# Side-chain swaps in a minibinder for the NucS C-terminal domain-containing protein

The target is an endonuclease NucS C-terminal domain-containing protein, and the binder has 64 residues. Every structure and outcome here comes from prediction, and no affinity has been measured.

Target: MTKTILSEEQKAQVVNFIKTKPEMNSKEIANILNYPVECVRSLKSHVTMGTYDKVIIDDDSEIDYEISLSMEKDLQTFLLNDLTQIEPGLKLVEKGKEYQIEVGRIDILAKDKNDEYVIIELKAGKAKDDALGQILGYMGFVSEALANGKPVRGYIIANDFEERLKYAVKNVPNVMLKAYKVNFSFVDINRS

Starting design: MLYIVESKYEDTYFEITINAANDEGAIAMVRVANRHMLIAFGLYDKEKKKFKVKMRGKDYILYV

Predicted structure:
Amino acid sequence: MTKTILSEEQKAQVVNFIKTKPEMNSKEIANILNYPVECVRSLKSHVTMGTYDKVIIDDDSEIDYEISLSMEKDLQTFLLNDLTQIEPGLKLVEKGKEYQIEVGRIDILAKDKNDEYVIIELKAGKAKDDALGQILGYMGFVSEALANGKPVRGYIIANDFEERLKYAVKNVPNVMLKAYKVNFSFVDINRS
Amino acid sequence: MLYIVESKYEDTYFEITINAANDEGAIAMVRVANRHMLIAFGLYDKEKKKFKVKMRGKDYILYV
């Protein structure tokens, strides 16, 4: 199945061709880059109007379900190898990885240095309002069933957070948002 | 521990710096980073993408 939507990098590639080789039509560019001609034609129109004068590289696209699930598993592995990256003294509860309870499955169930429960909810990419509902349900269950009514804390860990979620947690002091960041540098192949 | 990881997708080389407790954690975070690169460039299409990775002198092939 051929792609019908170009990525931001693929768009930048096409825009570079348009600007550096203005004599090429959309069919020629599409043939060279092996992209759908309709996508290339749309970009050429936008470059003419000045819409794509800058290359934008960011990670604000929504992640589809299958990529999200595999990323959450790798993020979980990374964190389970050292929970103290989240909070000093944090330790995994026995069988606390994907801990099953009646209202769902907790990504990571831990205890802090004071032996109080801490629940960690993982979201690949950008966390949305549903993450708060999930972790609050888990915290309520753990407080009642495991902690004898003692306080339970939560972390929602994601790459980014919806604005509404950022505001929502201001009224939920025992839930913290923690971001992981990914940075990479590109290497110039034509000089090595 | 600080890991400096070279990752290659097709003709694109990039470097990832990861603070991880061990190799398993580092590789897991390399996979996360490689997926973010794919998302940033709009290369997700259900086909897993092959990355050649060098970490601490060892070579890996990762599909993400």

The binder's first helix lies along a target helix bearing Ser70, Met71, Asp74 and Phe78, and also reaches target Tyr180. Its second strand runs beside the target's C-terminal tail, with a backbone hydrogen bond from binder Glu15 to target Ser185. Each mutant is built on the reference, the best design so far, and compared with it.

## The helix and the strand beside the tail

The first mutant combines Thr12→Ile and Arg35→Tyr. On the strand, Thr12 only grazes target Phe186. On the helix, Arg35 contacts target Ser70 and Met71, hydrogen-bonding to the serine, and forms a salt bridge with target Asp74. The pair is expected to strengthen the complex, and becomes the reference. Tyr35 keeps the packing, adds target Ile67 and hydrogen-bonds to Asp74, while Ile12 finds no steady partner. The ring may suit this partly greasy patch, though the swaps are not tested separately.

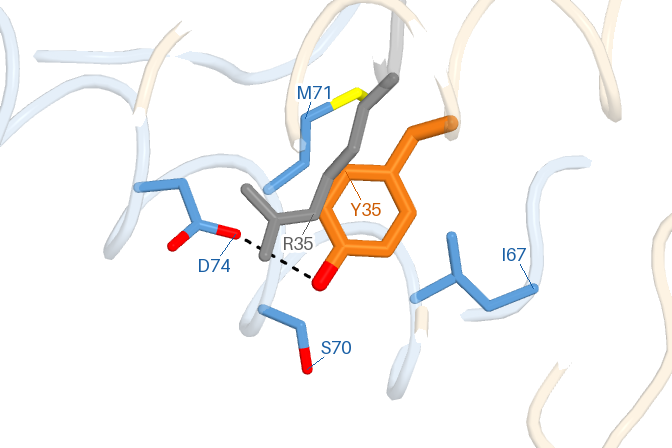
Arg35→Tyr beside target Ile67, Ser70, Met71 and Asp74, with the old side chain gray, the new one orange and target residues blue. Only one of the repeated predictions is pictured each time, with dashes for its possible hydrogen bonds; the text follows the consensus of the predictions, so the two can differ.

Next comes Ile16→Leu, at a strand residue that brushes target Asn183 and Phe184. This variant is predicted to bind about as tightly as the reference, which stays. Leu16 packs against Phe184 and the pose shifts, but two such similar side chains seem interchangeable here.

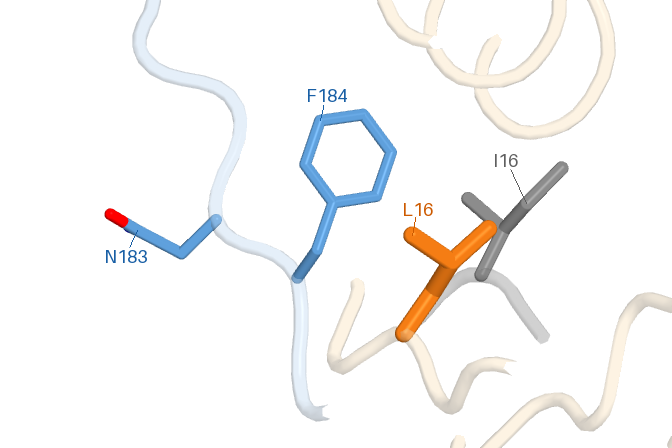
Ile16→Leu with target Asn183 and Phe184.

Phe14→Ile replaces a strand ring resting on target Phe184. Per the model, binding moves neither up nor down, and Phe14 is kept. Ile14 reaches both Phe184 and Phe186 in a shifted pose. Binder Glu24 gains a hydrogen bond to target Asn81, while binder His36 loses its packing on target Tyr180, so gains and losses may cancel.

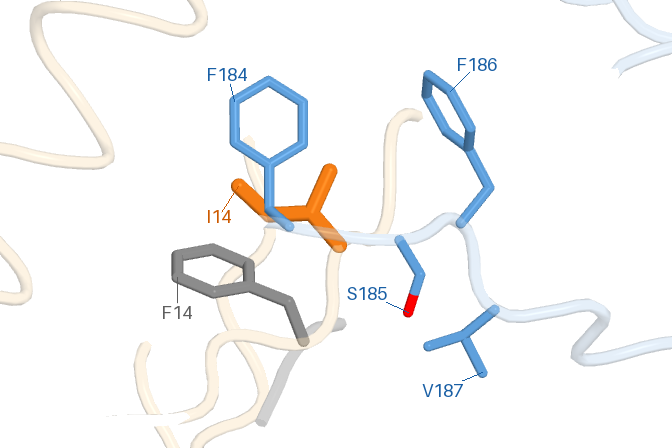
Phe14→Ile along target Phe184, Ser185, Phe186 and Val187.

Ile12→Tyr is paired with Tyr35→Asn. Ile12 has no steady contact, while Tyr35 touches target Ile67, Ser70, Met71 and Asp74. Together the swaps are expected to leave the complex essentially unchanged, and neither is kept. Tyr12 also lacks a partner, and Asn35 retains only Met71. As the pose shifts, binder Met29 packs on target Tyr180 and binder His36 hydrogen-bonds to the backbone of target Ala124, which perhaps compensates.

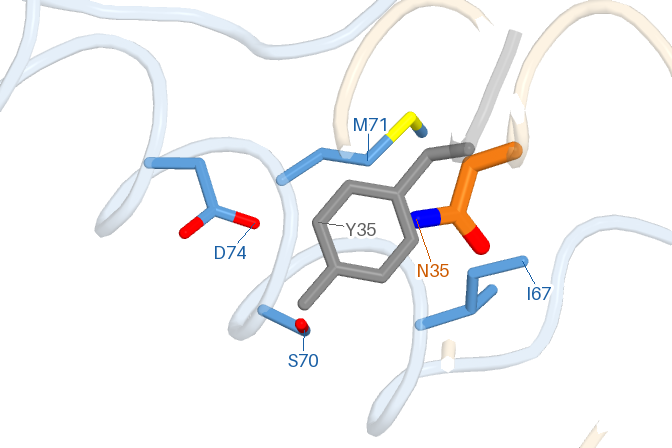
Tyr35→Asn facing target Ile67, Ser70, Met71 and Asp74.

## Around the target's phenylalanines

Met29→Phe and Ala40→Leu both lie in the helix. Met29 rests on target Phe78, and Ala40 makes no lasting contact. This mutant is predicted to bind more tightly, and takes over as the reference. Phe29 spans target Phe78, Tyr180 and Val182, while Leu40 reaches target Phe186. Both plausibly bury more nonpolar surface, but their shares of the gain are unknown.

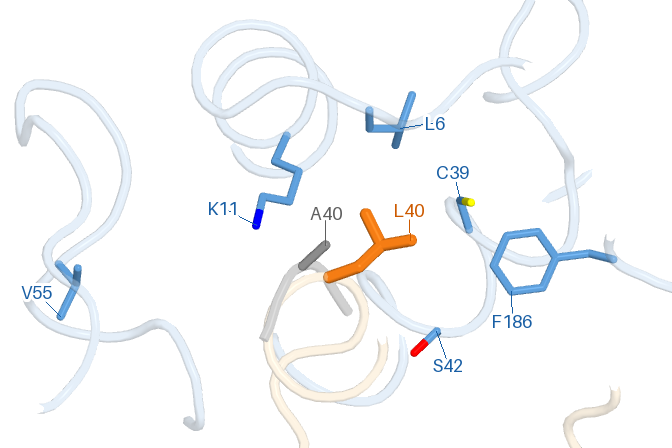
Ala40→Leu among target Leu6, Lys11, Cys39, Ser42, Val55 and Phe186.

Ile12→Leu and Leu40→Val change two residues that both now pack on target Phe186. Per the model, binding falls sharply, and the reference stands. Leu12 has no steady contact, and Val40 merely skims target Tyr52 and Phe184. The pose shifts, binder Phe14 leaves Phe186, and binder Glu15 loses its backbone bond to target Ser185. Loosening the grip on Phe186 may unsettle the whole strand.

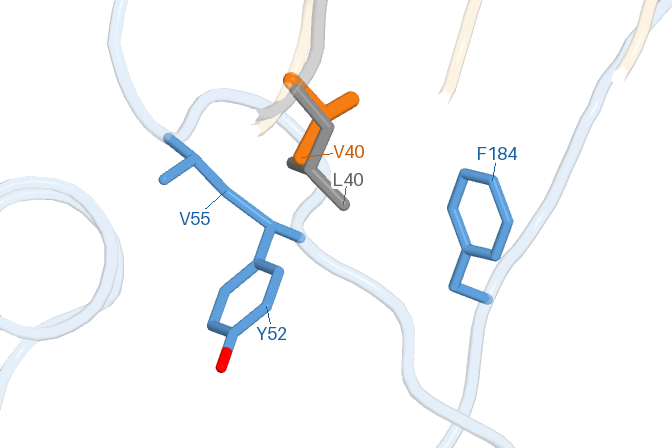
Leu40→Val with target Tyr52, Val55 and Phe184, the old binder overlaid on the new pose.

Ile12→Leu is then combined with Phe41→Thr, at another helix residue lying on target Phe186, as Ile12 does. These swaps are expected to leave the complex about as strong, and are set aside. Neither new residue holds the target, but the pose shifts, bringing binder Met37 onto Phe186 and binder Ile16 onto target Phe184. Leu12 can evidently be tolerated, which points to Val40, or its combination with Leu12, in the previous drop.

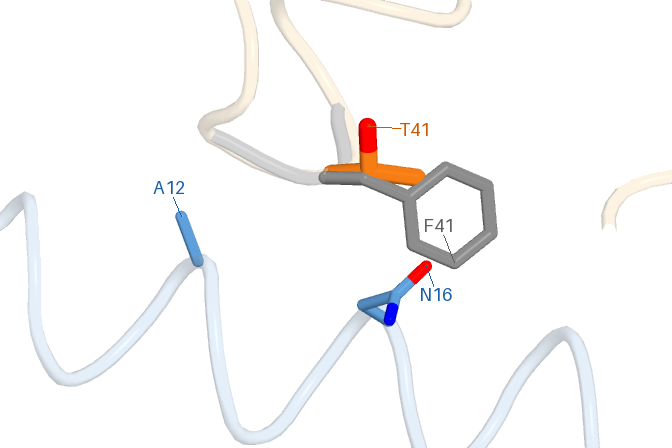
Phe41→Thr near target Ala12 and Asn16, the old binder overlaid on the new pose.

## The strand's edge and the tail's partners

Tyr13→Glu alters a strand residue that now only grazes target Ser185, Phe186 and Val187. Taken alone, this variant is predicted to bind about as tightly as the reference, and Tyr13 stays. Glu13 is just as loosely engaged, though it also brushes target Ile189, and binder Leu40 picks up target Phe184. The tyrosine ring apparently contributes little.

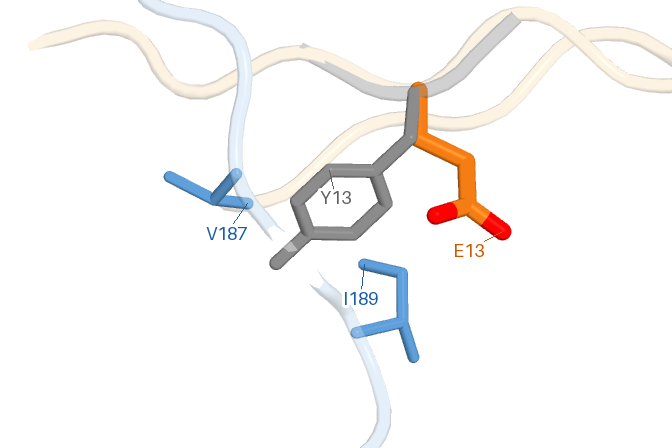
Tyr13→Glu beside target Val187 and Ile189, the old binder overlaid on the new pose.

Ala20→Val enlarges a residue at the strand's end that lightly touches target Phe78. Per the model, binding drops steeply, and the swap is discarded. No reliable bound arrangement emerges, so there are no new contacts to read. A branched side chain may not fit so close to the target helix, or may disturb the binder's own fold.

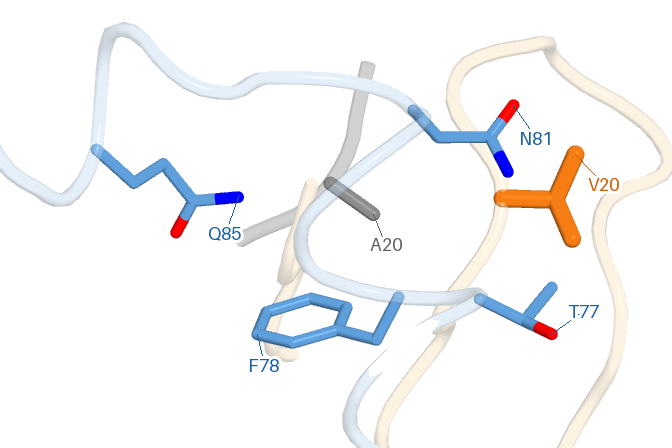
Ala20→Val near target Thr77, Phe78, Asn81 and Gln85, the variant overlaid on the earlier design's pose.

Tyr13→Gln returns to the tyrosine that skims target Ser185, Phe186 and Val187. It is expected to strengthen the complex, and becomes the reference. Gln13 packs on target Val187 and Ile189 and forms a backbone-to-backbone hydrogen bond with Val187. The pose shifts, and binder Ile16 settles on target Phe184. Longer pairing with the tail is a likely reason. Since the similarly sized glutamate brings no gain, being uncharged may matter too.

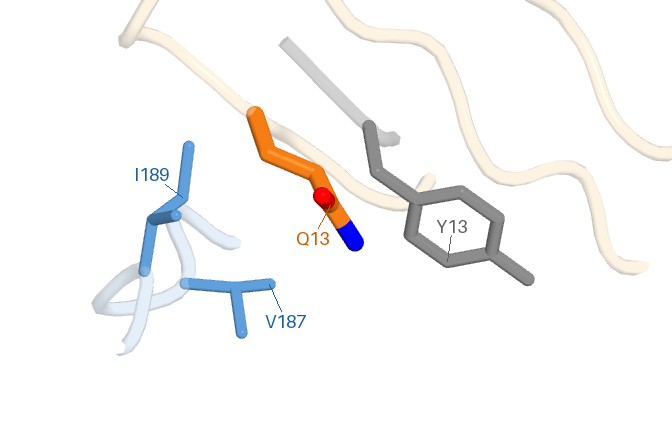
Tyr13→Gln beside target Val187 and Ile189.

Leu40→Thr changes the helix leucine lying on target Phe186. Taken alone, this variant is predicted to bind less tightly, so Leu40 remains. Thr40 makes no steady contact and binder Ile16 loses target Phe184, although binder Glu24 gains packing on target Asn81. Alanine, valine and threonine all fail to hold Phe186, which suggests that position 40 needs leucine's reach.

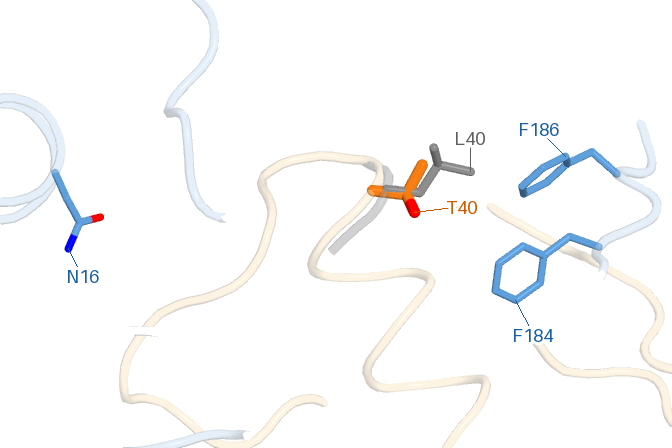
Leu40→Thr with target Asn16, Phe184 and Phe186.

## The helix face and its adjoining loop

Tyr44→Val replaces a loop residue touching target Ile63 and Ile67. Per the model, binding holds about level, and the reference is unchanged. Val44 keeps only Ile67, and binder Asn22 loses its packing on target Asn81. A smaller nonpolar group seems enough at this edge.

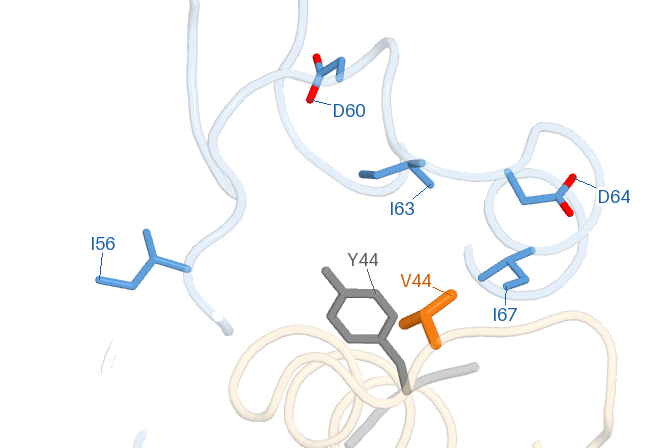
Tyr44→Val with target Ile56, Asp60, Ile63, Asp64 and Ile67.

His36→Trp alters a central helix residue, which packs on target Met71, Asn159, Tyr180, Val182 and Phe184 and hydrogen-bonds to Tyr180. The swap is expected to strengthen the complex, and is carried forward. Trp36 keeps the hydrogen bond, gives up packing on Tyr180 and Val182, and extends to target Ile57, Ile63 and Gly125. Binder Ile39 gains Met71, while binder Tyr44 loses Ile63. The larger ring probably fills this pocket better while still offering a ring NH.

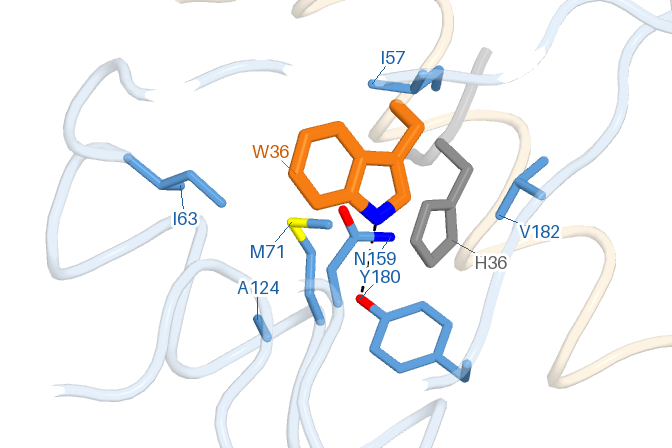
His36→Trp among target Ile57, Ile63, Met71, Ala124, Asn159, Tyr180 and Val182.

Trp36→Pro replaces that ring, with its Tyr180 bond and its reach from target Ile57 to Phe184. This variant is predicted to bind far less tightly, and Trp36 stays. The prediction settles on no trustworthy complex. Proline cannot fill the pocket or donate a hydrogen bond, and it probably kinks the helix as well.

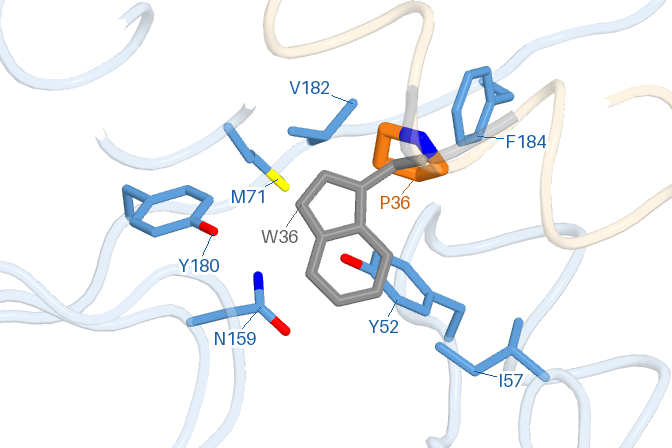
Trp36→Pro with target Tyr52, Ile57, Met71, Asn159, Tyr180, Val182 and Phe184.

Tyr35→Arg and Trp36→His restore two starting residues. Tyr35 currently covers target Ile67, Ser70 and Met71, and Trp36 occupies the neighboring pocket. Per the model, binding falls a long way, and the reference holds. Arg35 regains the salt bridge to target Asp74 but misses Ile67, and His36 keeps the bond to target Tyr180 but misses target Ile57, Ile63 and Gly125. In the shifted pose, binder Val32 gains Met71, while binder Ile39 and Ile16 lose contacts. The salt bridge apparently cannot make up for the lost packing.

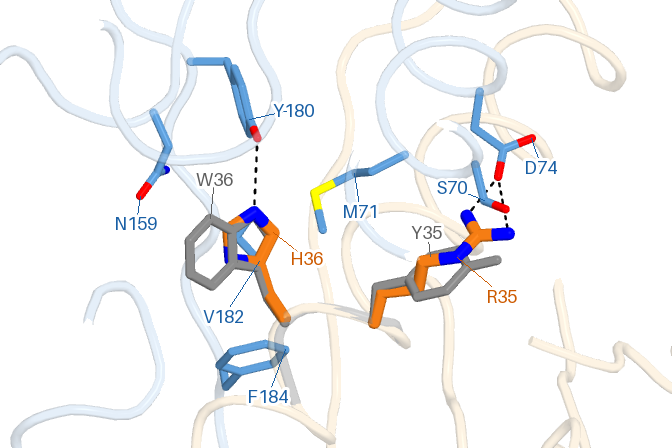
Trp36→His and Tyr35→Arg with target Ser70, Met71, Asp74, Asn159, Tyr180, Val182 and Phe184, the old binder overlaid on the new pose.

Arg31→Tyr changes a helix residue that packs on target Asp74 and forms a salt bridge with it. The swap is expected to weaken the complex greatly, and is dropped. No dependable binding pose is found. With tyrosine already at 35, Arg31 supplies the only salt bridge to Asp74, and losing it may leave that charge poorly compensated.

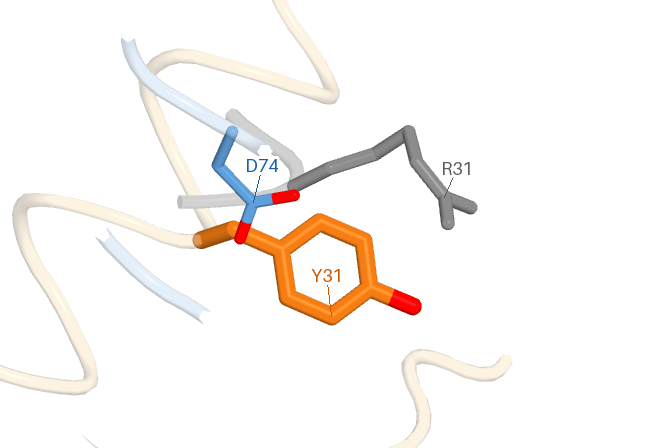
Arg31→Tyr facing target Asp74.

## The resulting design

The best design carries Thr12→Ile, Tyr13→Gln, Met29→Phe, Arg35→Tyr, His36→Trp and Ala40→Leu. It is predicted to bind far better than the start, with a confidently modelled interface.

Final design: MLYIVESKYEDIQFEITINAANDEGAIAFVRVANYWMLILFGLYDKEKKKFKVKMRGKDYILYV

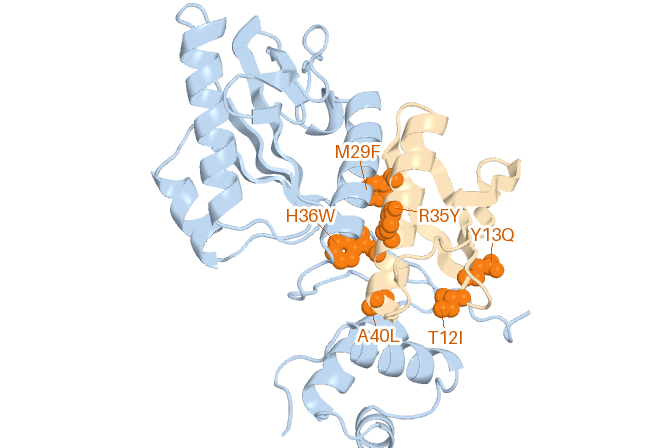
The whole final complex, with the target pale blue, the binder pale orange and side chains that differ from the start as orange spheres.

## What this target wants

The predictions favor a helix with a broad nonpolar face. Binder position 36 suits a large ring that fills the pocket by target Ile57, Ile63 and Met71 and hydrogen-bonds to target Tyr180. Aromatics at 29 and 35 cover the flanking patches, though each arrives with a second swap. At 31, the predictions favor keeping arginine opposite target Asp74.

Along the tail, they favor backbone pairing from binder Gln13 and Glu15 to target Val187 and Ser185, with nonpolar side chains around target Phe184 and Phe186. Leucine does best of the residues tried at 40, although its Phe186 contact is not steady in the final model. Binder positions 14, 16 and 44 accept the other nonpolar residues tried.

The predictions disfavor valine in place of the small Ala20, tyrosine at 31, proline at 36, short side chains at 40, and giving up the large rings at 35 and 36 together.